Ranking nanobody variants against a bacterial peroxiredoxin

The target is a bacterial thioredoxin-dependent peroxiredoxin.

Target sequence: MTLVGQPLPTFALQDDQGRTVTSGDLKGRWTVLYAYPKDSTPGCTTEACDFRDAWSRLETLGATVYGISRDSLKSHQNFIAKQNLPFRLLSDPEATLLKALGAYGPKLLYGKQVEGVIRSTYLIDPQGLIRHTWPKVSVKGHVQEVIEWLLKNK

Starting nanobody, numbered sequentially along its chain rather than by an antibody scheme: QVQLVESGGALVQPGGSLRLSCAASGFTFSSPMSSWYRQAPGKEREWVAAIFYVNGNNSYEDSVKGRFTISRDDARNTVYLQMNSLKPEDTAVYYCARPRSPYNYPIVYWGQGTQVTVSS

Computed backbone of the complex, before any changes:
């Protein structure tokens, strides 16, 4: 089943500032929503910093960024402060939106199959429709792929 | 117009303590956070500590954790950095910073800085 062309699942989640962000709040601009396993881990730090370093290019393209993980507000705040992240991080501790996106499920960790957040990215247009997905992201080169898609297709 | 004014920098011996202040004025919105940064001679400015206003969460750079404490006085619109057990490597100009908007953290207003020198 493809998510492309479908509305972003309805949600209401807190961001790192303690504000409730809803699916409706994303309308009016492009959104890069990226799911990642856990704050302050090496791969997740690299990915967040890559989005940070591309922030001005994304803004010029009319796009904003939200990260989403199961981490708490306090964890998100520490991550933002330490890595100087310009964008908001959504807290989905029950993995409700993550499951609805298919970003939570079986994965290998140290050779063992566990359940967890699957690194993925979703591009949402100003009407709230999903226009492109990366259902399993490898961090190297990923943010550049997002920029290239926006340059070509929006 | 927005102003951030740091004070409290001084010359102090290793092991000593200082309290820095950052008085803020002219903001038209409730700031989501405040930060302290420092810049040693010949080095890039580095993050030291942050305080988030919604829940009072404090974050610290690893080398200052346990020695420095960030705090605030909302009535005076002032943020403090209590620095204990100071070391020569803490020598730097200390800057406070606040976001220019309620949402975009890396775009900040800076203060003028206050010099902290730790030497015998």
């Amino acid at each position: 089943m493809t998510l492309v062309g479908q509305p972003l699942p309805t949600f209401a989640l807190q961001d790192d500032q303690g504000r409730t962000v809803t699916s409706g709040d994303l309308k009016g601009r492009w959104t890069v929503l990226y799911a990642y396993p856990k704050d302050s881990t090496p791969g997740c730090t690299t990915e967040a910093c890559d989005f940070r370093d591309a922030w001005s290019r994304l803004e010029t393209l009319g796009a904003t960024v939200y990260g989403i993980s199961r981490d708490s507000l306090k964890s998100h705040q520490n991550f933002i402060a330490k890595q100087n992240l310009p964008f908001r991080l959504l807290s989905d501790p029950e993995a409700t939106l993550l499951k609805a996106l298919g970003a939570y499920g079986p994965k290998l960790l140290y050779g063992k199959q566990v359940e967890g957040v699957i690194r993925s990215t979703y591009l949402i247009d100003p009407q709230g429709l999903i226009r492109h997905t990366w259902p399993k992201v490898s961090v190297k080169g990923h943010v550049q792929e997002v920029i290239e898609w926006l340059l070509k297709n929006k | 117009q927005v102003q951030l004014v740091e004070s409290g920098g001084a010359l102090v011996q290793p092991g000593g303590s200082l309290r820095l202040s950052c008085a803020a004025s002219g903001f038209t919105f409730s700031s989501p956070m405040s930060s302290w940064y420092r810049q040693a001679p010949g080095k890039e400015r580095e993050w030291v500590a942050a305080i988030f206003y919604v829940n009072g969460n404090n974050s610290y750079e690893d080398s200052v954790k346990g020695r420095f404490t960030i705090s605030r006085d909302d009535a005076r619109n002032t943020v403090y950095l209590q620095m204990n057990s100071l070391k020569p490597e803490d020598t730097a100009v200390y800057y406070c910073a606040r976001p220019r908007s309620p949402y975009n953290y890396p775009i900040v207003y800076w203060g003028q800085g206050t010099q902290v020198t730790v030497s015998s």

Every structure here is a computed model, and every effect on binding is predicted from such models rather than measured.

The binder's Ser59, in CDR2, rests against Asn78 on a target helix and hydrogen-bonds to it. Is Ser59→Gly favourable or unfavourable for binding? Strongly unfavourable, the prediction says, and the variant cannot be placed reliably on the target. Glycine removes the hydroxyl and loosens the backbone, and either could be responsible.

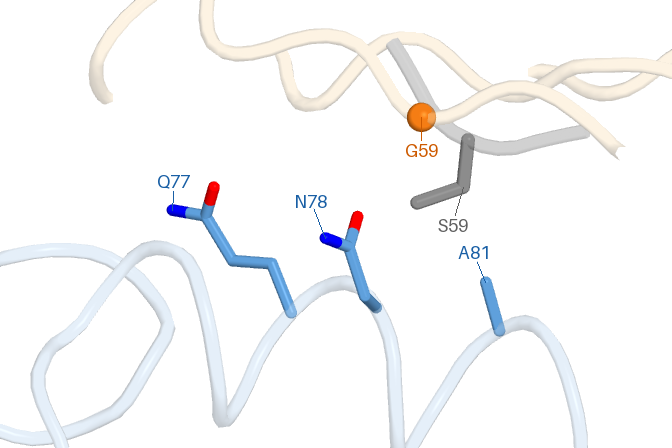
Ser59→Gly, with the old side chain in gray, the new residue in orange and the target's Gln77, Asn78 and Ala81 in blue. In every panel, a dashed line is a polar contact in that particular model; the text counts only contacts that most of the models share.

In CDR3, the binder's Tyr105 hydrogen-bonds to the target's Asp16 and Gln17 and lies against Gln17, Ile80 and Arg88. Does Tyr105→Leu compromise binding? Yes, predicted binding is badly compromised, and no convincing complex emerges. Leucine is hydrophobic, but it probably cannot stand in for a broad ring with a polar tip.

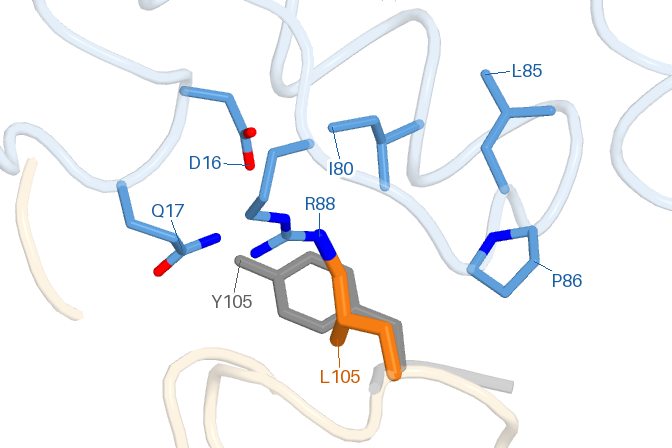
Tyr105→Leu among the target's Asp16, Gln17, Ile80, Pro86 and Arg88.

The binder's neighbouring Asn104 only grazes the target's Trp55, Pro86 and Arg88. Say we engineer in Asn104→Thr: gain, loss, or no real change in binding? No real change is predicted, so the starting design stays. Threonine still brushes Pro86 and Arg88, which suggests that little is at stake in such light contact.

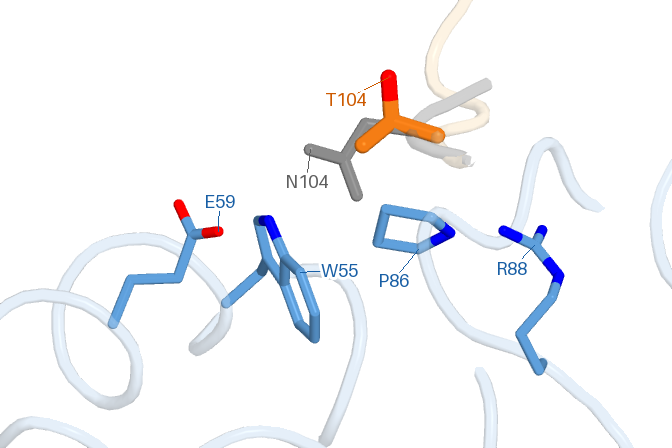
Asn104→Thr near the target's Trp55, Glu59, Pro86 and Arg88.

Phe52, in the binder's CDR2, leans on the target helix at Gln77 and Ala81. Does the Phe52→Leu variant gain or lose affinity compared with the best design so far? It loses a great deal of predicted affinity, and its position on the target becomes uncertain. A flat ring likely covers the surface around the small alanine better than a branched side chain does.

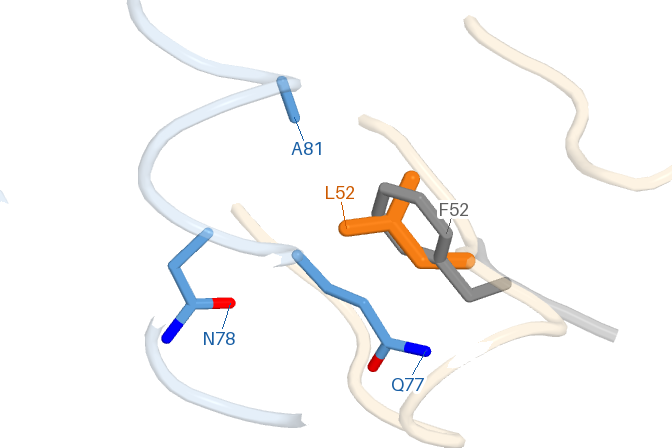
Phe52→Leu, laid onto the earlier design's pose, beside the target's Gln77, Asn78 and Ala81.

Along the same helix, the binder's CDR2 residue Asn57 touches the target's Lys74 and hydrogen-bonds to Gln77 and Asn78. What happens to affinity with Asn57→Ser? Computed affinity falls steeply, leaving no trustworthy bound arrangement. Serine is polar too, but it may be too short to reach the same partners.

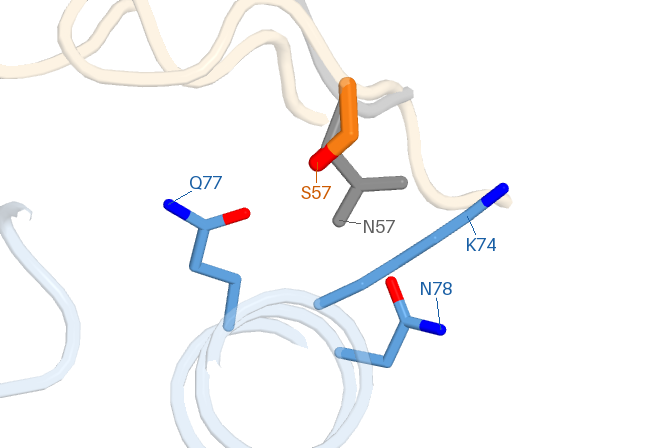
Asn57→Ser, superimposed on the earlier design's pose, with the target's Lys74, Gln77 and Asn78.

Asn57→Asp keeps the shape of the side chain facing those target residues and adds a negative charge. Is this replacement favourable or unfavourable? It is predicted to be very unfavourable, again without a dependable complex. An amide both donates and accepts hydrogen bonds, whereas a carboxylate only accepts, and the target's nearby Lys74 apparently does not compensate.

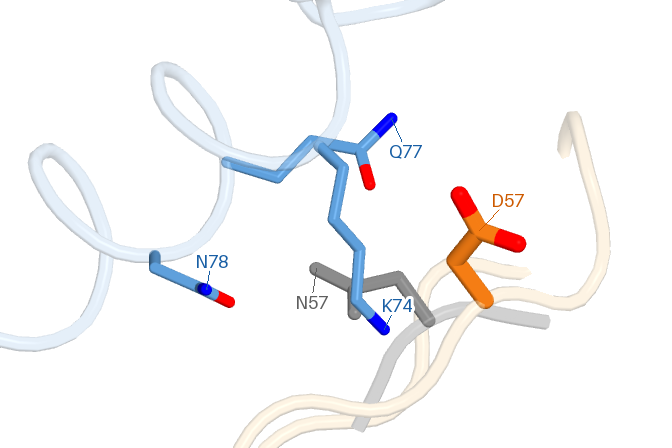
Asn57→Asp with the target's Lys74, Gln77 and Asn78.

Next door in CDR2, the binder's Asn58 makes only glancing contact with the target's Asn78. Does Asn58→Thr compromise binding? It doesn't; it strengthens predicted binding, and Thr58 is carried forward. Threonine touches Asn78 just as lightly, so the contacts do not explain the gain.

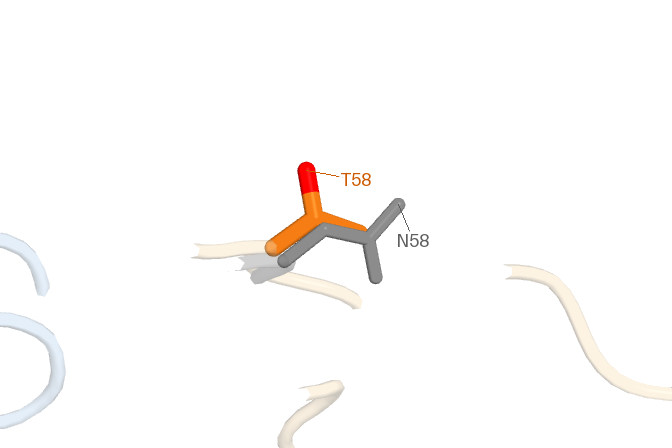
Asn58→Thr, with no target residue close enough to be drawn.

Val108, in the binder's CDR3, has no consistent contact with the target. Suppose we introduce Val108→Tyr: gain, loss, or no real change? A predicted gain, and Tyr108 joins Thr58 in the best design so far. The tyrosine hydrogen-bonds to Asn84 in a target loop, presumably bridging a gap that valine cannot. The gain comes even though the binder's Tyr105 loses its hydrogen bond to the target's Gln17.

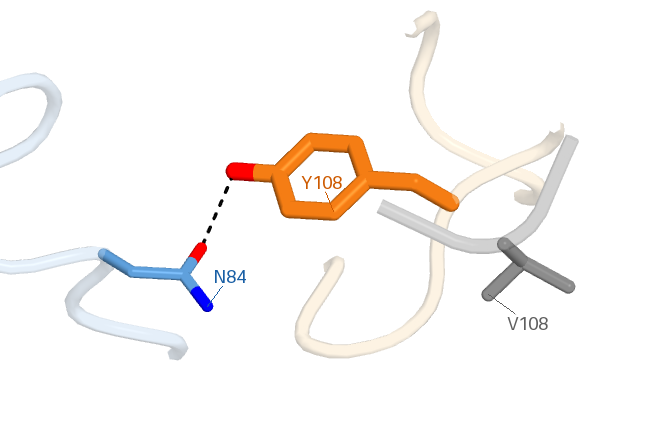
Val108→Tyr beside the target's Asn84.

In this design, Pro102 of the binder's CDR3 just skims the target's Gln17 and Arg19. Does the Pro102→Val variant gain or lose affinity? It loses modelled affinity, so proline stays. Valine settles against the target's Arg19 and forms a backbone hydrogen bond to Arg88, so the contacts alone would suggest otherwise. Perhaps proline's rigid ring helps hold the loop in shape.

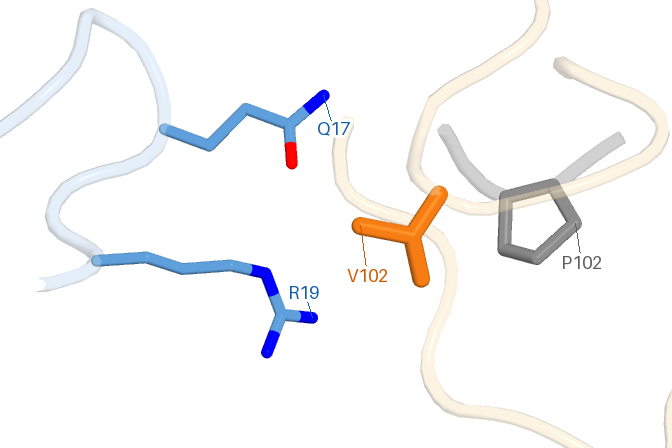
Pro102→Val near the target's Gln17 and Arg19.

The binder's Asn57 still meets the target's Lys74 and hydrogen-bonds to Gln77 and Asn78. What happens to affinity when Asn57→Tyr is introduced? Predicted affinity falls sharply. Tyrosine lies against the same residues, but the hydrogen bonds are gone. Taken with serine and aspartate, this suggests that the site suits a compact, neutral amide.

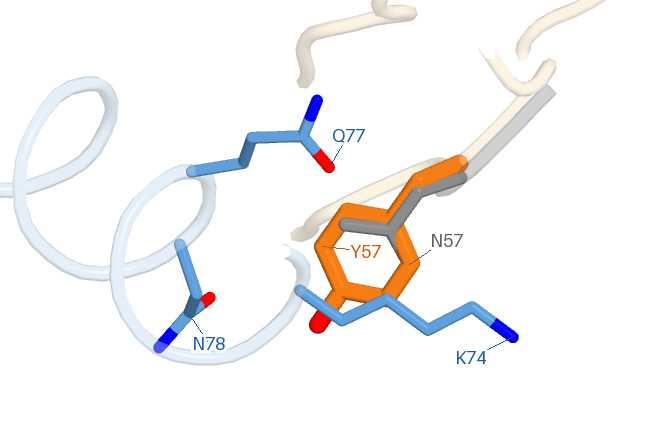
Asn57→Tyr with the target's Lys74, Gln77 and Asn78.

Over in CDR1, the binder's Pro32 is in faint contact with the target's Gln17. Is Pro32→His favourable or unfavourable for binding? Highly unfavourable, by prediction. Histidine presses on Gln17, the binder's Pro102 gains a backbone hydrogen bond to the target's Arg88, and the binder's Tyr103 gains a hydrogen bond to the target's Arg19. Meanwhile the binder's Asn104 comes away from the target's Trp55. The bulkier residue may displace CDR3, though these contacts do not clearly account for so large a loss.

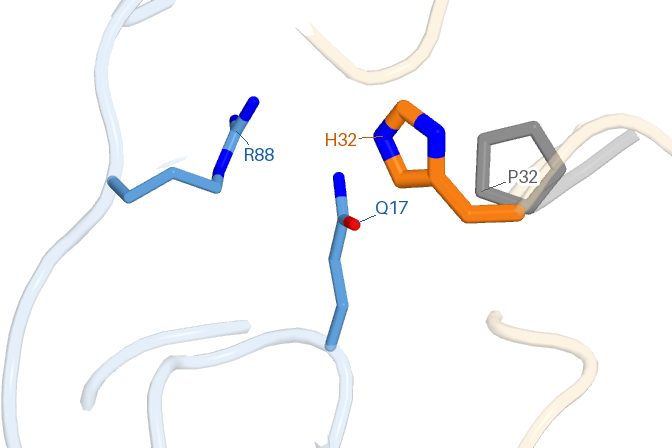
Pro32→His with the target's Gln17 and Arg88.

This step returns to the binder's Tyr108, hydrogen-bonded to the target's Asn84. Does Tyr108→Leu compromise binding? Yes, modelled binding suffers severely, and tyrosine is kept. Like valine, leucine finds no lasting contact. The binder's Tyr105 regains its hydrogen bond to the target's Gln17 and its contact with Ile80, but tyrosine's reach and hydroxyl at position 108 appear to matter more.

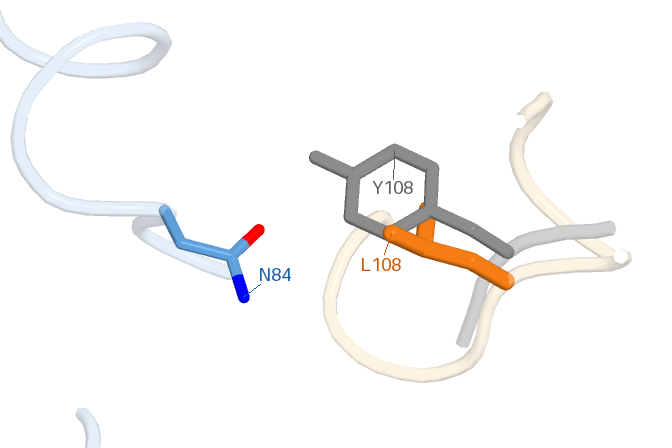
Tyr108→Leu beside the target's Asn84.

With Thr58 and Tyr108 in place, the binder's Asn104 sits against the target's Trp55. Say we make Asn104→Thr in this background: gain, loss, or no real change? A predicted loss, so asparagine remains. Threonine keeps no regular contact with the target. The same replacement looks neutral in the starting design, probably because asparagine has less contact to give up there.

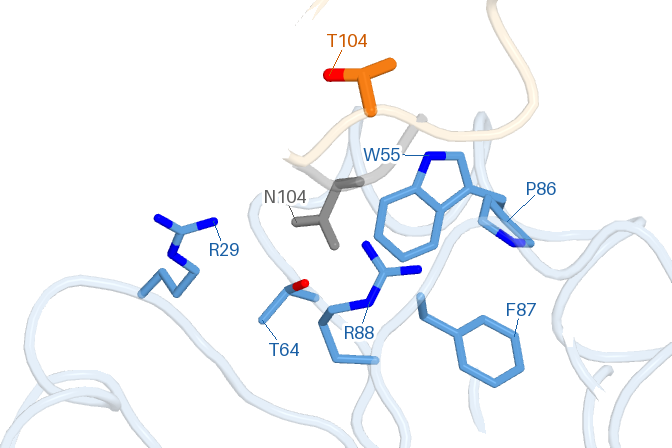
Asn104→Thr with the target's Trp55, Thr64, Pro86 and Arg88.

Back in CDR2, the binder's Ser59 still touches and hydrogen-bonds to Asn78 on the target helix. Does the Ser59→Arg variant gain or lose affinity compared with the best design so far? It loses heavily in predicted affinity, and no reliable complex can be modelled, so serine stays. A long, positively charged side chain probably has too little room against the helix. Together with the glycine result, this points to a position that suits a small side chain able to hydrogen-bond.

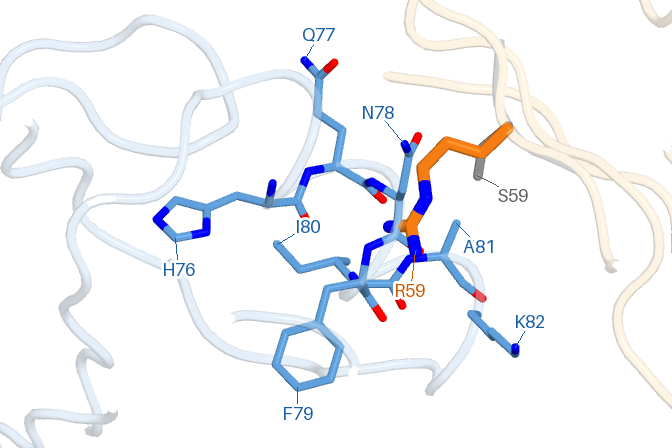
Ser59→Arg, overlaid on the earlier design's pose, beside the target's Gln77, Asn78, Ala81 and Lys82.

Tyr103, in the binder's CDR3, hydrogen-bonds to the target's Asp15 and lies across Gln17, Arg19 and Arg88. What happens to affinity when Tyr103→Ile is introduced? Predicted affinity rises a great deal, and the replacement is kept. Isoleucine nestles against the target's strand residues Arg19 and Arg88 and makes backbone hydrogen bonds to Gln17 and Arg88, while the binder's Tyr105 recovers contact with the target's Ile80. The smaller side chain plausibly lets the loop seat more closely, outweighing the lost bond to Asp15.

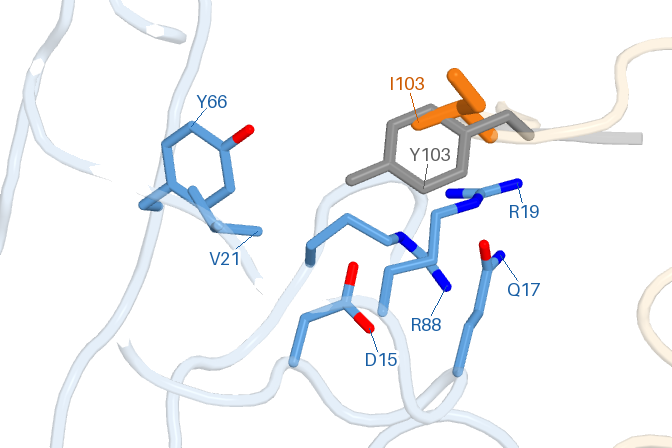
Tyr103→Ile among the target's Asp15, Gln17, Arg19 and Arg88.

The best design overall carries Asn58→Thr, Val108→Tyr and Tyr103→Ile. It ranks far above the start in predicted binding, and its interface is modelled with confidence.

Final sequence: QVQLVESGGALVQPGGSLRLSCAASGFTFSSPMSSWYRQAPGKEREWVAAIFYVNGNTSYEDSVKGRFTISRDDARNTVYLQMNSLKPEDTAVYYCARPRSPINYPIYYWGQGTQVTVSS

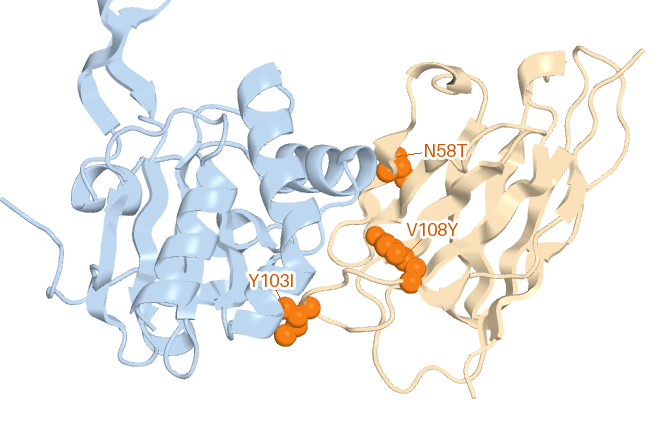
The whole final complex, with the target in pale blue, the binder in pale orange and the side chains that differ from the start as orange spheres.

What, then, does this target want from a binder? Along the target helix from Lys74 to Lys82, the predictions favour a binder with an aromatic ring at position 52, a neutral amide at 57 and a small hydroxyl side chain at 59. They also prefer threonine to asparagine at 58, for reasons the contacts leave open. In the final model the binder's Trp47, Asn55 and Asp62 meet this helix too, the last through a salt bridge to the target's Lys82, though no step tests them.

In the binder's CDR3, the predictions favour a compact hydrophobic isoleucine at 103 against the target's Arg19 and Arg88, asparagine at 104 beside the target's Trp55, tyrosine at 105 over the target's Ile80 and Arg88, and tyrosine at 108 reaching the target's Asn84. They argue against leucine in place of the binder's rings at 52, 105 and 108, against changing size or charge at 57 and 59, and against giving up the prolines at 32 and 102, where the replacements tried add contacts yet lower predicted affinity.